Fitting a minibinder to RecX

A tyrosine sits at the end of a helix in RecX, a bacterial regulator of the recombination protein RecA. Leucines and arginines surround it, offering our 69-residue minibinder both greasy surface and positive charge.

The target: MVQRYRRAPTSKSPKQPNQQKSDPWAYLMLLLRYRPRSIAEARQRMTEQGFDHDMIEAAIQQAVATDQLDDAAFAKLWVRDRMWHHPLSRAAISQELRGKGIHPDLISGTLSSEYPAVREIELATGLAEERIRRIRGISPDKRRNRLMAFLARRGFSQNLIYQVVKTVEKDLDHDD

The starting binder: QKSLEEALRELARANGAPDDIVENIPEFIAIAADDDDDDDDDDDSREARIRRFHRMFRWHYMRRQLLRQ

Here is the predicted structure of the unmutated complex.
């Protein structure tokens, strides 16, 4: 390197804590590398990190311009994540997305395409079928109450819970 | 008993993670601890930290599936 000397960066160079605190772009890239973020969440996390307002907004605008922050893509990925393995209700996911600062119209559109109501019934039923097989050695009334409480904690409506539990209990008794 | 960082490095390599993931594991541990979007966010156990890190690979997988659409 002509005119200057410094150690060349290596693939294993340790990161300095002051570098991350003083570099809002590097911090934002770490946030996004870990998982997708809404614009509002990225702003909040950078504010909590102690970055200056103008520096935060500049980093956000650059990330939006380069498609590294995109609320529509975030909402889609978030809905898919919350449907996977142990699904949440559409209402619970909508509340989470509102907390992430996603516009209501975008929430509604994303749920309509990714998690329609018929899919919610299917996922709630599958979740209940998996759970009820693990509840043994208690009365049917206690089993029903535990299953209903489990589904309520996932945010499913009482009307949907009642339908799903009734179906799953009929299938369990038939398989005996 | 392996350190948490060493265990997460092994997990990252088993999932085919690129070098920048492995290099930033300490930073990702801190980011995950401050995230408030799961049911066990007050749980500081080793097992909870490993579960949070597993979620990172789920996000990578889902991001790839979205790009295929």
């Amino acid at each position: 390197m002509v005119q200057r000397y410094r150690r060349a960066p290596t693939s294993k160079s340790p990161k300095q804590p002051n570098q991350q605190k003083s570099d809002p772009w590097a911090y934002l890239m770490l946030l996004l590398r870990y998982r997708p973020r809404s614009i509002a969440e990225a702003r909040q996390r950078m504010t909590e990190q102690g970055f200056d307002h103008d520096m935060i907004e500049a980093a956000i605008q650059q990330a939006v311009a380069t498609d590294q922050l995109d609320d529509a893509a975030f909402a889609k990925l978030w809905v898919r994540d919350r449907m996977w393995h142990h699904p949440l209700s559409r209402a619970a996911i909508s509340q989470e997305l509102r907390g992430k600062g996603i516009h209501p119209d975008l929430i509604s559109g994303t749920l309509s395409s990714e998690y329609p109501a018929v899919r919610e019934i299917e996922l709630a039923t599958g979740l209940a079928e998996e759970r009820i097989r693990r509840i043994r050695g208690i009365s049917p009334d206690k089993r029903r109450n535990r299953l209903m409480a489990f589904l309520a904690r996932r945010g499913f409506s009482q009307n949907l819970i009642y339908q799903v539990v009734k179906t799953v209990e009929k299938d369990l008794d038939h398989d005996d | 008993q392996k350190s948490l960082e060493e265990a997460l490095r092994e997990l990252a390599r088993a999932n085919g993670a690129p070098d920048d993931i492995v290099e930033n594991i300490p930073e990702f541990i801190a980011i995950a601890a401050d995230d408030d979007d799961d049911d066990d966010d007050d749980d500081d156990s080793r097992e909870a930290r490993i579960r949070r890190f597993h979620r990172m690979f789920r996000w990578h997988y889902m991001r790839r599936q979205l790009l295929r659409q």

Every structure and outcome here is computed, and no affinity has been measured.

The binder's second helix lies against RecX L30, R33 and Y34, an aspartate-rich loop faces RecX R35, R37 and R45, and the third helix reaches across to RecX L77, W78 and D81. Each mutant is compared with the baseline, the best design so far. Replacements are always in the binder, and the partners they touch belong to RecX.

We begin with E23G+I31S+D37E. Binder E23 has no regular partner, I31 nestles among RecX L30, L31 and Y34, and D37 pairs with R35 while touching W78 and R82. Predicted affinity decreases sharply, and the model cannot place the binder with confidence. Serine probably leaves that hydrophobic patch poorly covered, though the other replacements may share the blame.

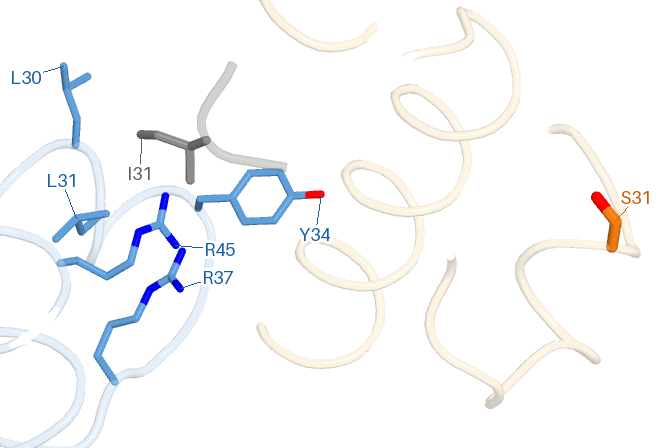
I31S laid onto the baseline pose near RecX L30, L31 and Y34, with the old side chain gray, the new one orange and target residues blue. These views use one predicted model apiece and draw its polar contacts as dashes; the text follows the consensus of the predictions, so the two can differ.

In E23I+D35E+L66M, the changes beyond E23 involve D35, which forms salt bridges with RecX R35, R37 and R45, and L66, which rests against K76 and L77. Computed binding goes down. The glutamate keeps all three bridges and adds contact with Y34, and methionine keeps leucine's partners. Binder D37 loses a backbone hydrogen bond to RecX R82, so the longer acid may disturb the loop.

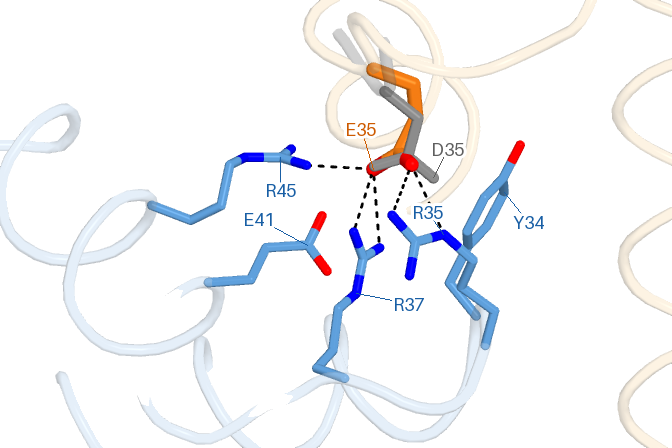
D35E among RecX Y34, R35, R37, E41 and R45.

E23A+I31K+R58K revisits E23 and the hydrophobic contact at I31, and changes R58, which pairs with RecX D81. The predicted effect is strongly negative. Binder K58 still reaches D81, but K31 finds no stable partner, the binder shifts, and its second helix loses contacts with RecX L30 and R33. A positive charge probably suits neither the leucines nor the arginines nearby.

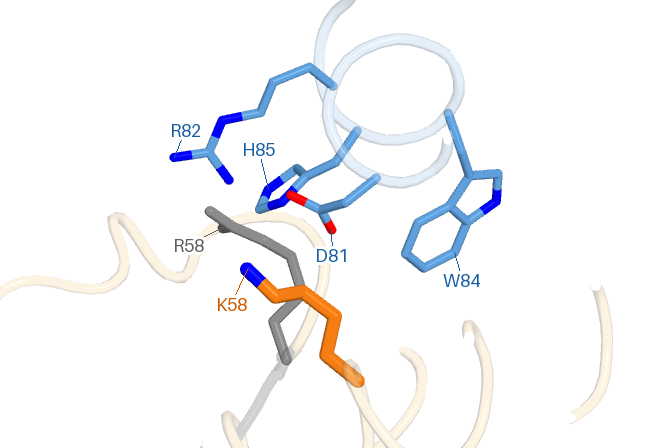
R58K beside RecX D81, R82 and W84.

E27D+D37S+M62R spans all three contact regions. Binder E27 touches RecX Q20 and L30, D37 pairs with R35, and M62 lies against L77, R80 and D81. Predicted affinity is far lower, with no reliable placement for the binder. Removing an acid near RecX R35 and adding an arginine near R80 could both work against this positively charged surface.

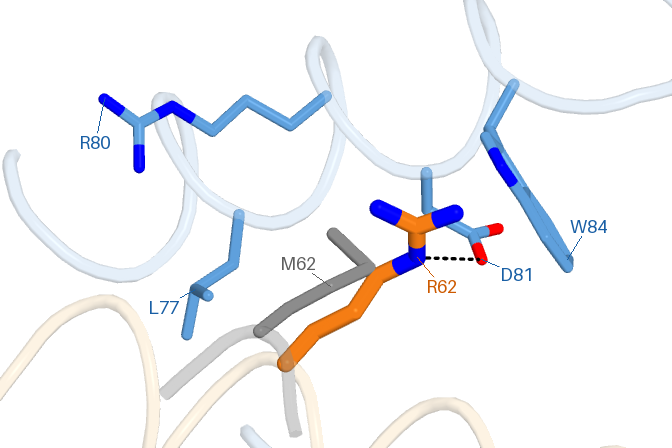
M62R near RecX L77, R80 and D81.

Next is D34E+R52K+H54K. Binder D34 only grazes RecX R45, R52 hydrogen-bonds to the backbone of Y34, and H54 has no consistent contact. Predicted affinity increases, and this becomes the baseline. E34 now forms a salt bridge with RecX R45, while K52 preserves the backbone bond and K54 stays unengaged. Glutamate's extra reach is a plausible explanation, although it is not tested alone.

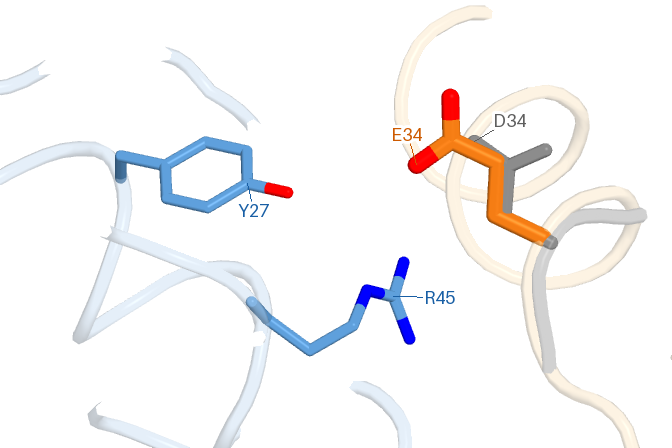
D34E with RecX Y27 and R45.

D20E+E27M+F28Y works along the second helix, where D20 pairs with RecX R33, E27 touches L30, and F28 lies across L30, R33 and Y34. The combination is expected to reduce affinity. All three new side chains keep those partners, though binder I31 loses a hydrogen bond to RecX R45. The contacts offer little explanation.

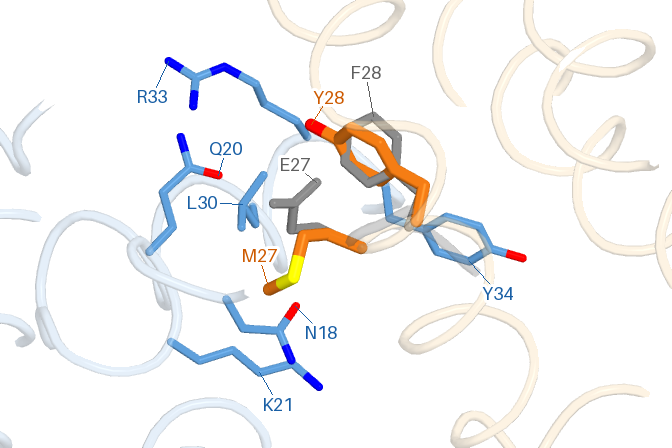
F28Y and E27M near RecX L30, R33 and Y34.

F28L+E34D+M56K changes that same phenylalanine, the glutamate paired with RecX R45, and M56, which leans on Y34. Computed binding goes down steeply. Leucine retains phenylalanine's partners, but D34 barely reaches R45, and K56 lands beside the positive charge of RecX R35. Repulsion, a lost salt bridge and a smaller side chain at 28 could each contribute.

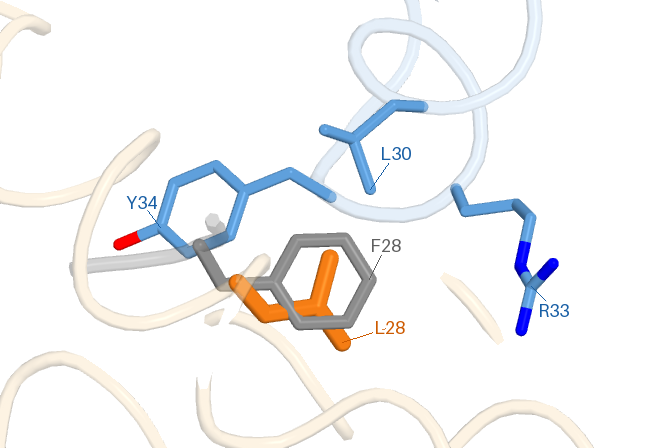
F28L against RecX L30, R33 and Y34.

F28Y+A32I+E34R again alters F28 and E34, along with A32, another neighbor of RecX Y34. Predicted affinity is about the same, so the baseline stays. Binder Y28 and I32 keep the existing contacts. R34 sits near the like-charged RecX R45 but finds a salt bridge with E48 and a hydrogen bond with Q49, which may compensate. Position 34 appears to have more than one workable arrangement.

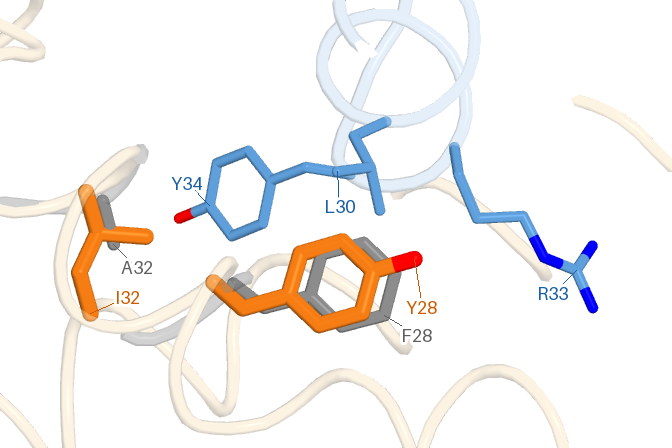
F28Y and A32I beside RecX L30, R33 and Y34.

Then comes A32L+D37I+L66I. In this baseline, A32 touches RecX Y34, D37 bridges R35 and K100 and hydrogen-bonds to R82, and L66 contacts A73 and L77. Predicted affinity is much lower. Binder L32 hardly meets Y34, and I66 lies against K76, L77 and R80. I37 still touches R35 and W78 but loses the polar interactions, a likely cost in such a basic neighborhood.

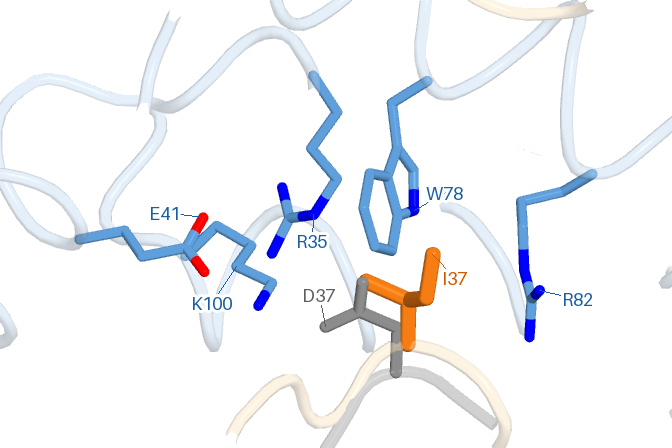
D37I among RecX R35, W78, R82 and K100.

D39E+W59F+R63M starts from a D39 that just brushes RecX R154 and a W59 surrounded by R35, P36, L77, W78 and D81. Binder R63 touches RecX P36 and L77 and hydrogen-bonds to the backbone of L32. Computed binding goes up, and all three replacements join the baseline. E39 gains a salt bridge with RecX R82, F59 keeps tryptophan's partners, and M63 covers P36 and L77 without a charge. Binder R55 now lies against RecX W78 and D81, and H60 bonds to the backbone of Y34, while E34 and K52 lose their bridge and backbone bond. Better charge matching may explain the gain, but no single replacement can claim it.

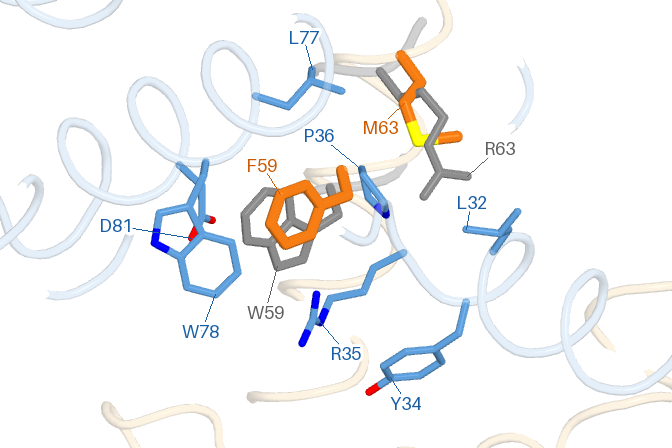
W59F and R63M near RecX P36, L77, W78 and D81.

E5M+D35E+F53Y combines a change at D35, still paired with three RecX arginines, with changes at E5, which has no regular partner, and F53, which skims Y34. The predicted effect is large and negative, and the binder's position becomes uncertain. With D35E present in both this mutant and an earlier setback, aspartate's shorter reach may fit the arginine cluster better.

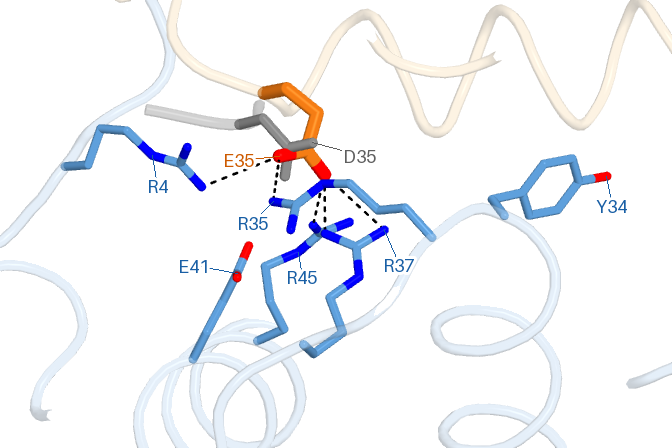
D35E near RecX R35, R37 and R45.

In R9N+R58K+F59N, binder R9 starts without a steady contact, R58 pairs with RecX D81 and touches W84, and F59 fills the space between P36, L77 and W78. Predicted affinity decreases greatly. The binder shifts, K58 only brushes RecX H85, and N59 scarcely meets P36 and D81. A small polar amide is probably a poor substitute for a ring here, and the salt bridge from 58 is gone too.

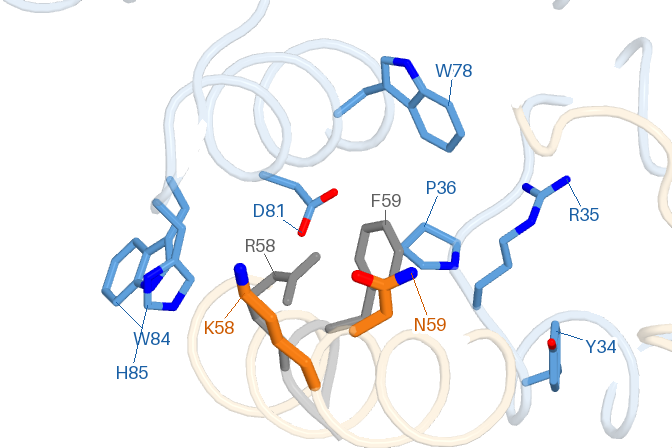
F59N and R58K near RecX P36, W78, D81 and W84.

I31F+A32E+R55K alters two neighbors of RecX Y34, I31 and A32, plus R55, which rests on W78 and pairs with D81. This set is expected to reduce affinity severely, and no dependable complex emerges. Phenylalanine may be the wrong shape for the patch, while glutamate brings charge to a nonpolar contact. Lysine also lacks arginine's flat end for lying against tryptophan.

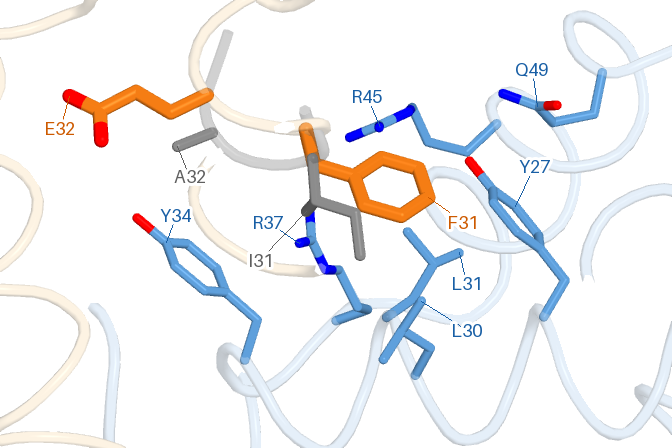
I31F and A32E laid onto the baseline pose near RecX L30, L31 and Y34.

A30E+D42S+F59W changes two residues without regular partners and restores tryptophan where F59 meets RecX P36, L77 and W78. Computed binding is essentially unchanged, and the baseline is kept. W59 has the same partners and E30 pairs with RecX K21, but the binder shifts and R55 lets go of W78 and D81. Gains and losses may cancel, and either ring seems acceptable at 59.

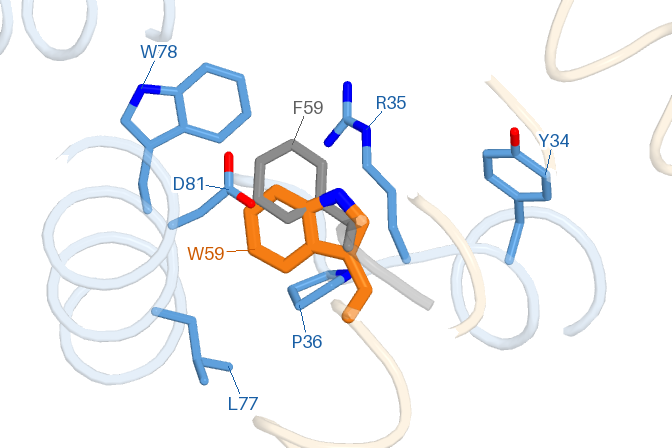
F59W among RecX R35, P36, L77, W78 and D81.

With E27L+M56H+R58K, the contacts at stake are E27 with RecX L30, M56 with Y34, and R58 with D81 and W84. Predicted affinity is far lower. L27 still touches L30 and H56 hydrogen-bonds to Y34, but K58 loses D81. The binder also shifts, and H60 loses its bond to the RecX backbone. The new hydrogen bond apparently cannot make up for the disruption.

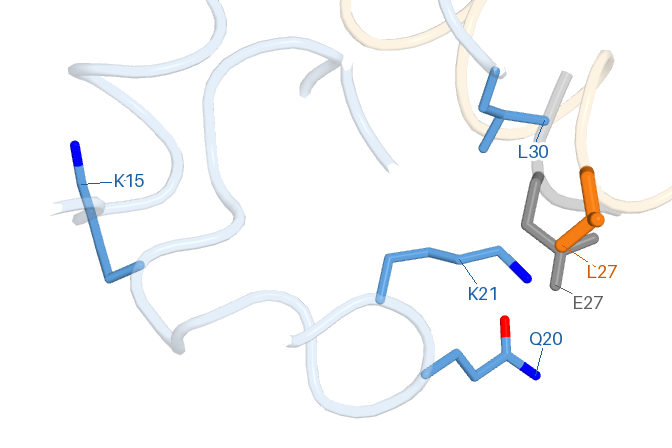
E27L near RecX Q20, K21 and L30.

F28E+I31L+R55L changes F28 and I31, which together cover RecX L30 and Y34, and R55, the partner of W78 and D81. Computed binding goes down sharply, leaving no trustworthy placement. Putting an acid on the hydrophobic patch and removing the charge that pairs with D81 are both plausible causes, so the milder I31L cannot be judged separately.

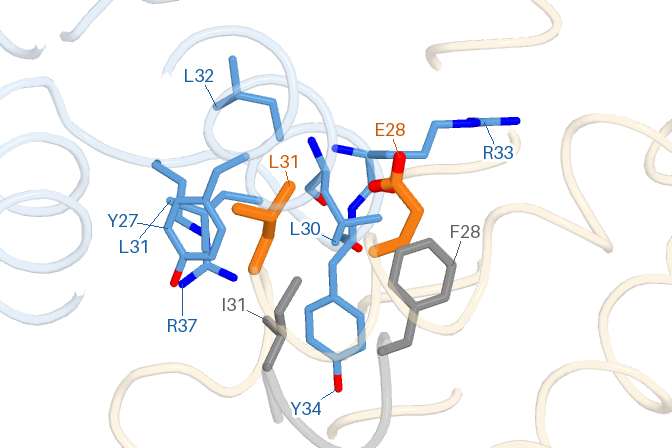
I31L and F28E laid onto the baseline pose near RecX L30, L31, R33 and Y34.

The best design overall carries D34E+R52K+H54K and D39E+W59F+R63M. Its predicted affinity is higher than the starting binder's, and its interface is modelled with confidence.

The final binder: QKSLEEALRELARANGAPDDIVENIPEFIAIAAEDDDDEDDDDDSREARIRKFKRMFRFHYMMRQLLRQ

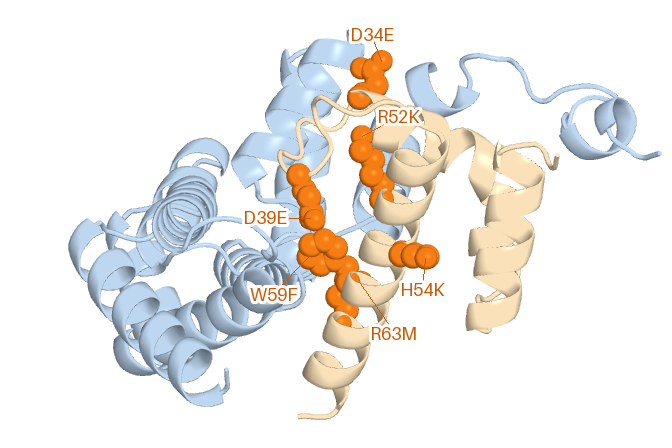
The final complex, with RecX pale blue, the binder pale orange and side chains that differ from the start as orange spheres.

What do the predictions favor against RecX? Since replacements always come in groups, the lessons are patterns across mutants. Around RecX L30, L31 and Y34, they favor hydrophobic cover from an aromatic ring at binder position 28, isoleucine at 31 and methionine at 56. Every mutant that replaces I31 fares much worse, even with another hydrophobic residue.

The basic surface calls for well-placed acids: binder D20 for RecX R33, D35 for R35, R37 and R45, D37 for R35 and K100, and E39 for R82. Length seems to matter, since glutamate appears only in losing mutants at 35 and 37 but accompanies predicted gains at 34 and 39.

On the third helix, the predictions favor phenylalanine or tryptophan at 59, methionines at 62 and 63, and arginines at 55 and 58 facing RecX D81. They argue against swapping those arginines for lysine, adding positive charge at 31, 56 or 62, or putting small polar side chains at 31 or 59.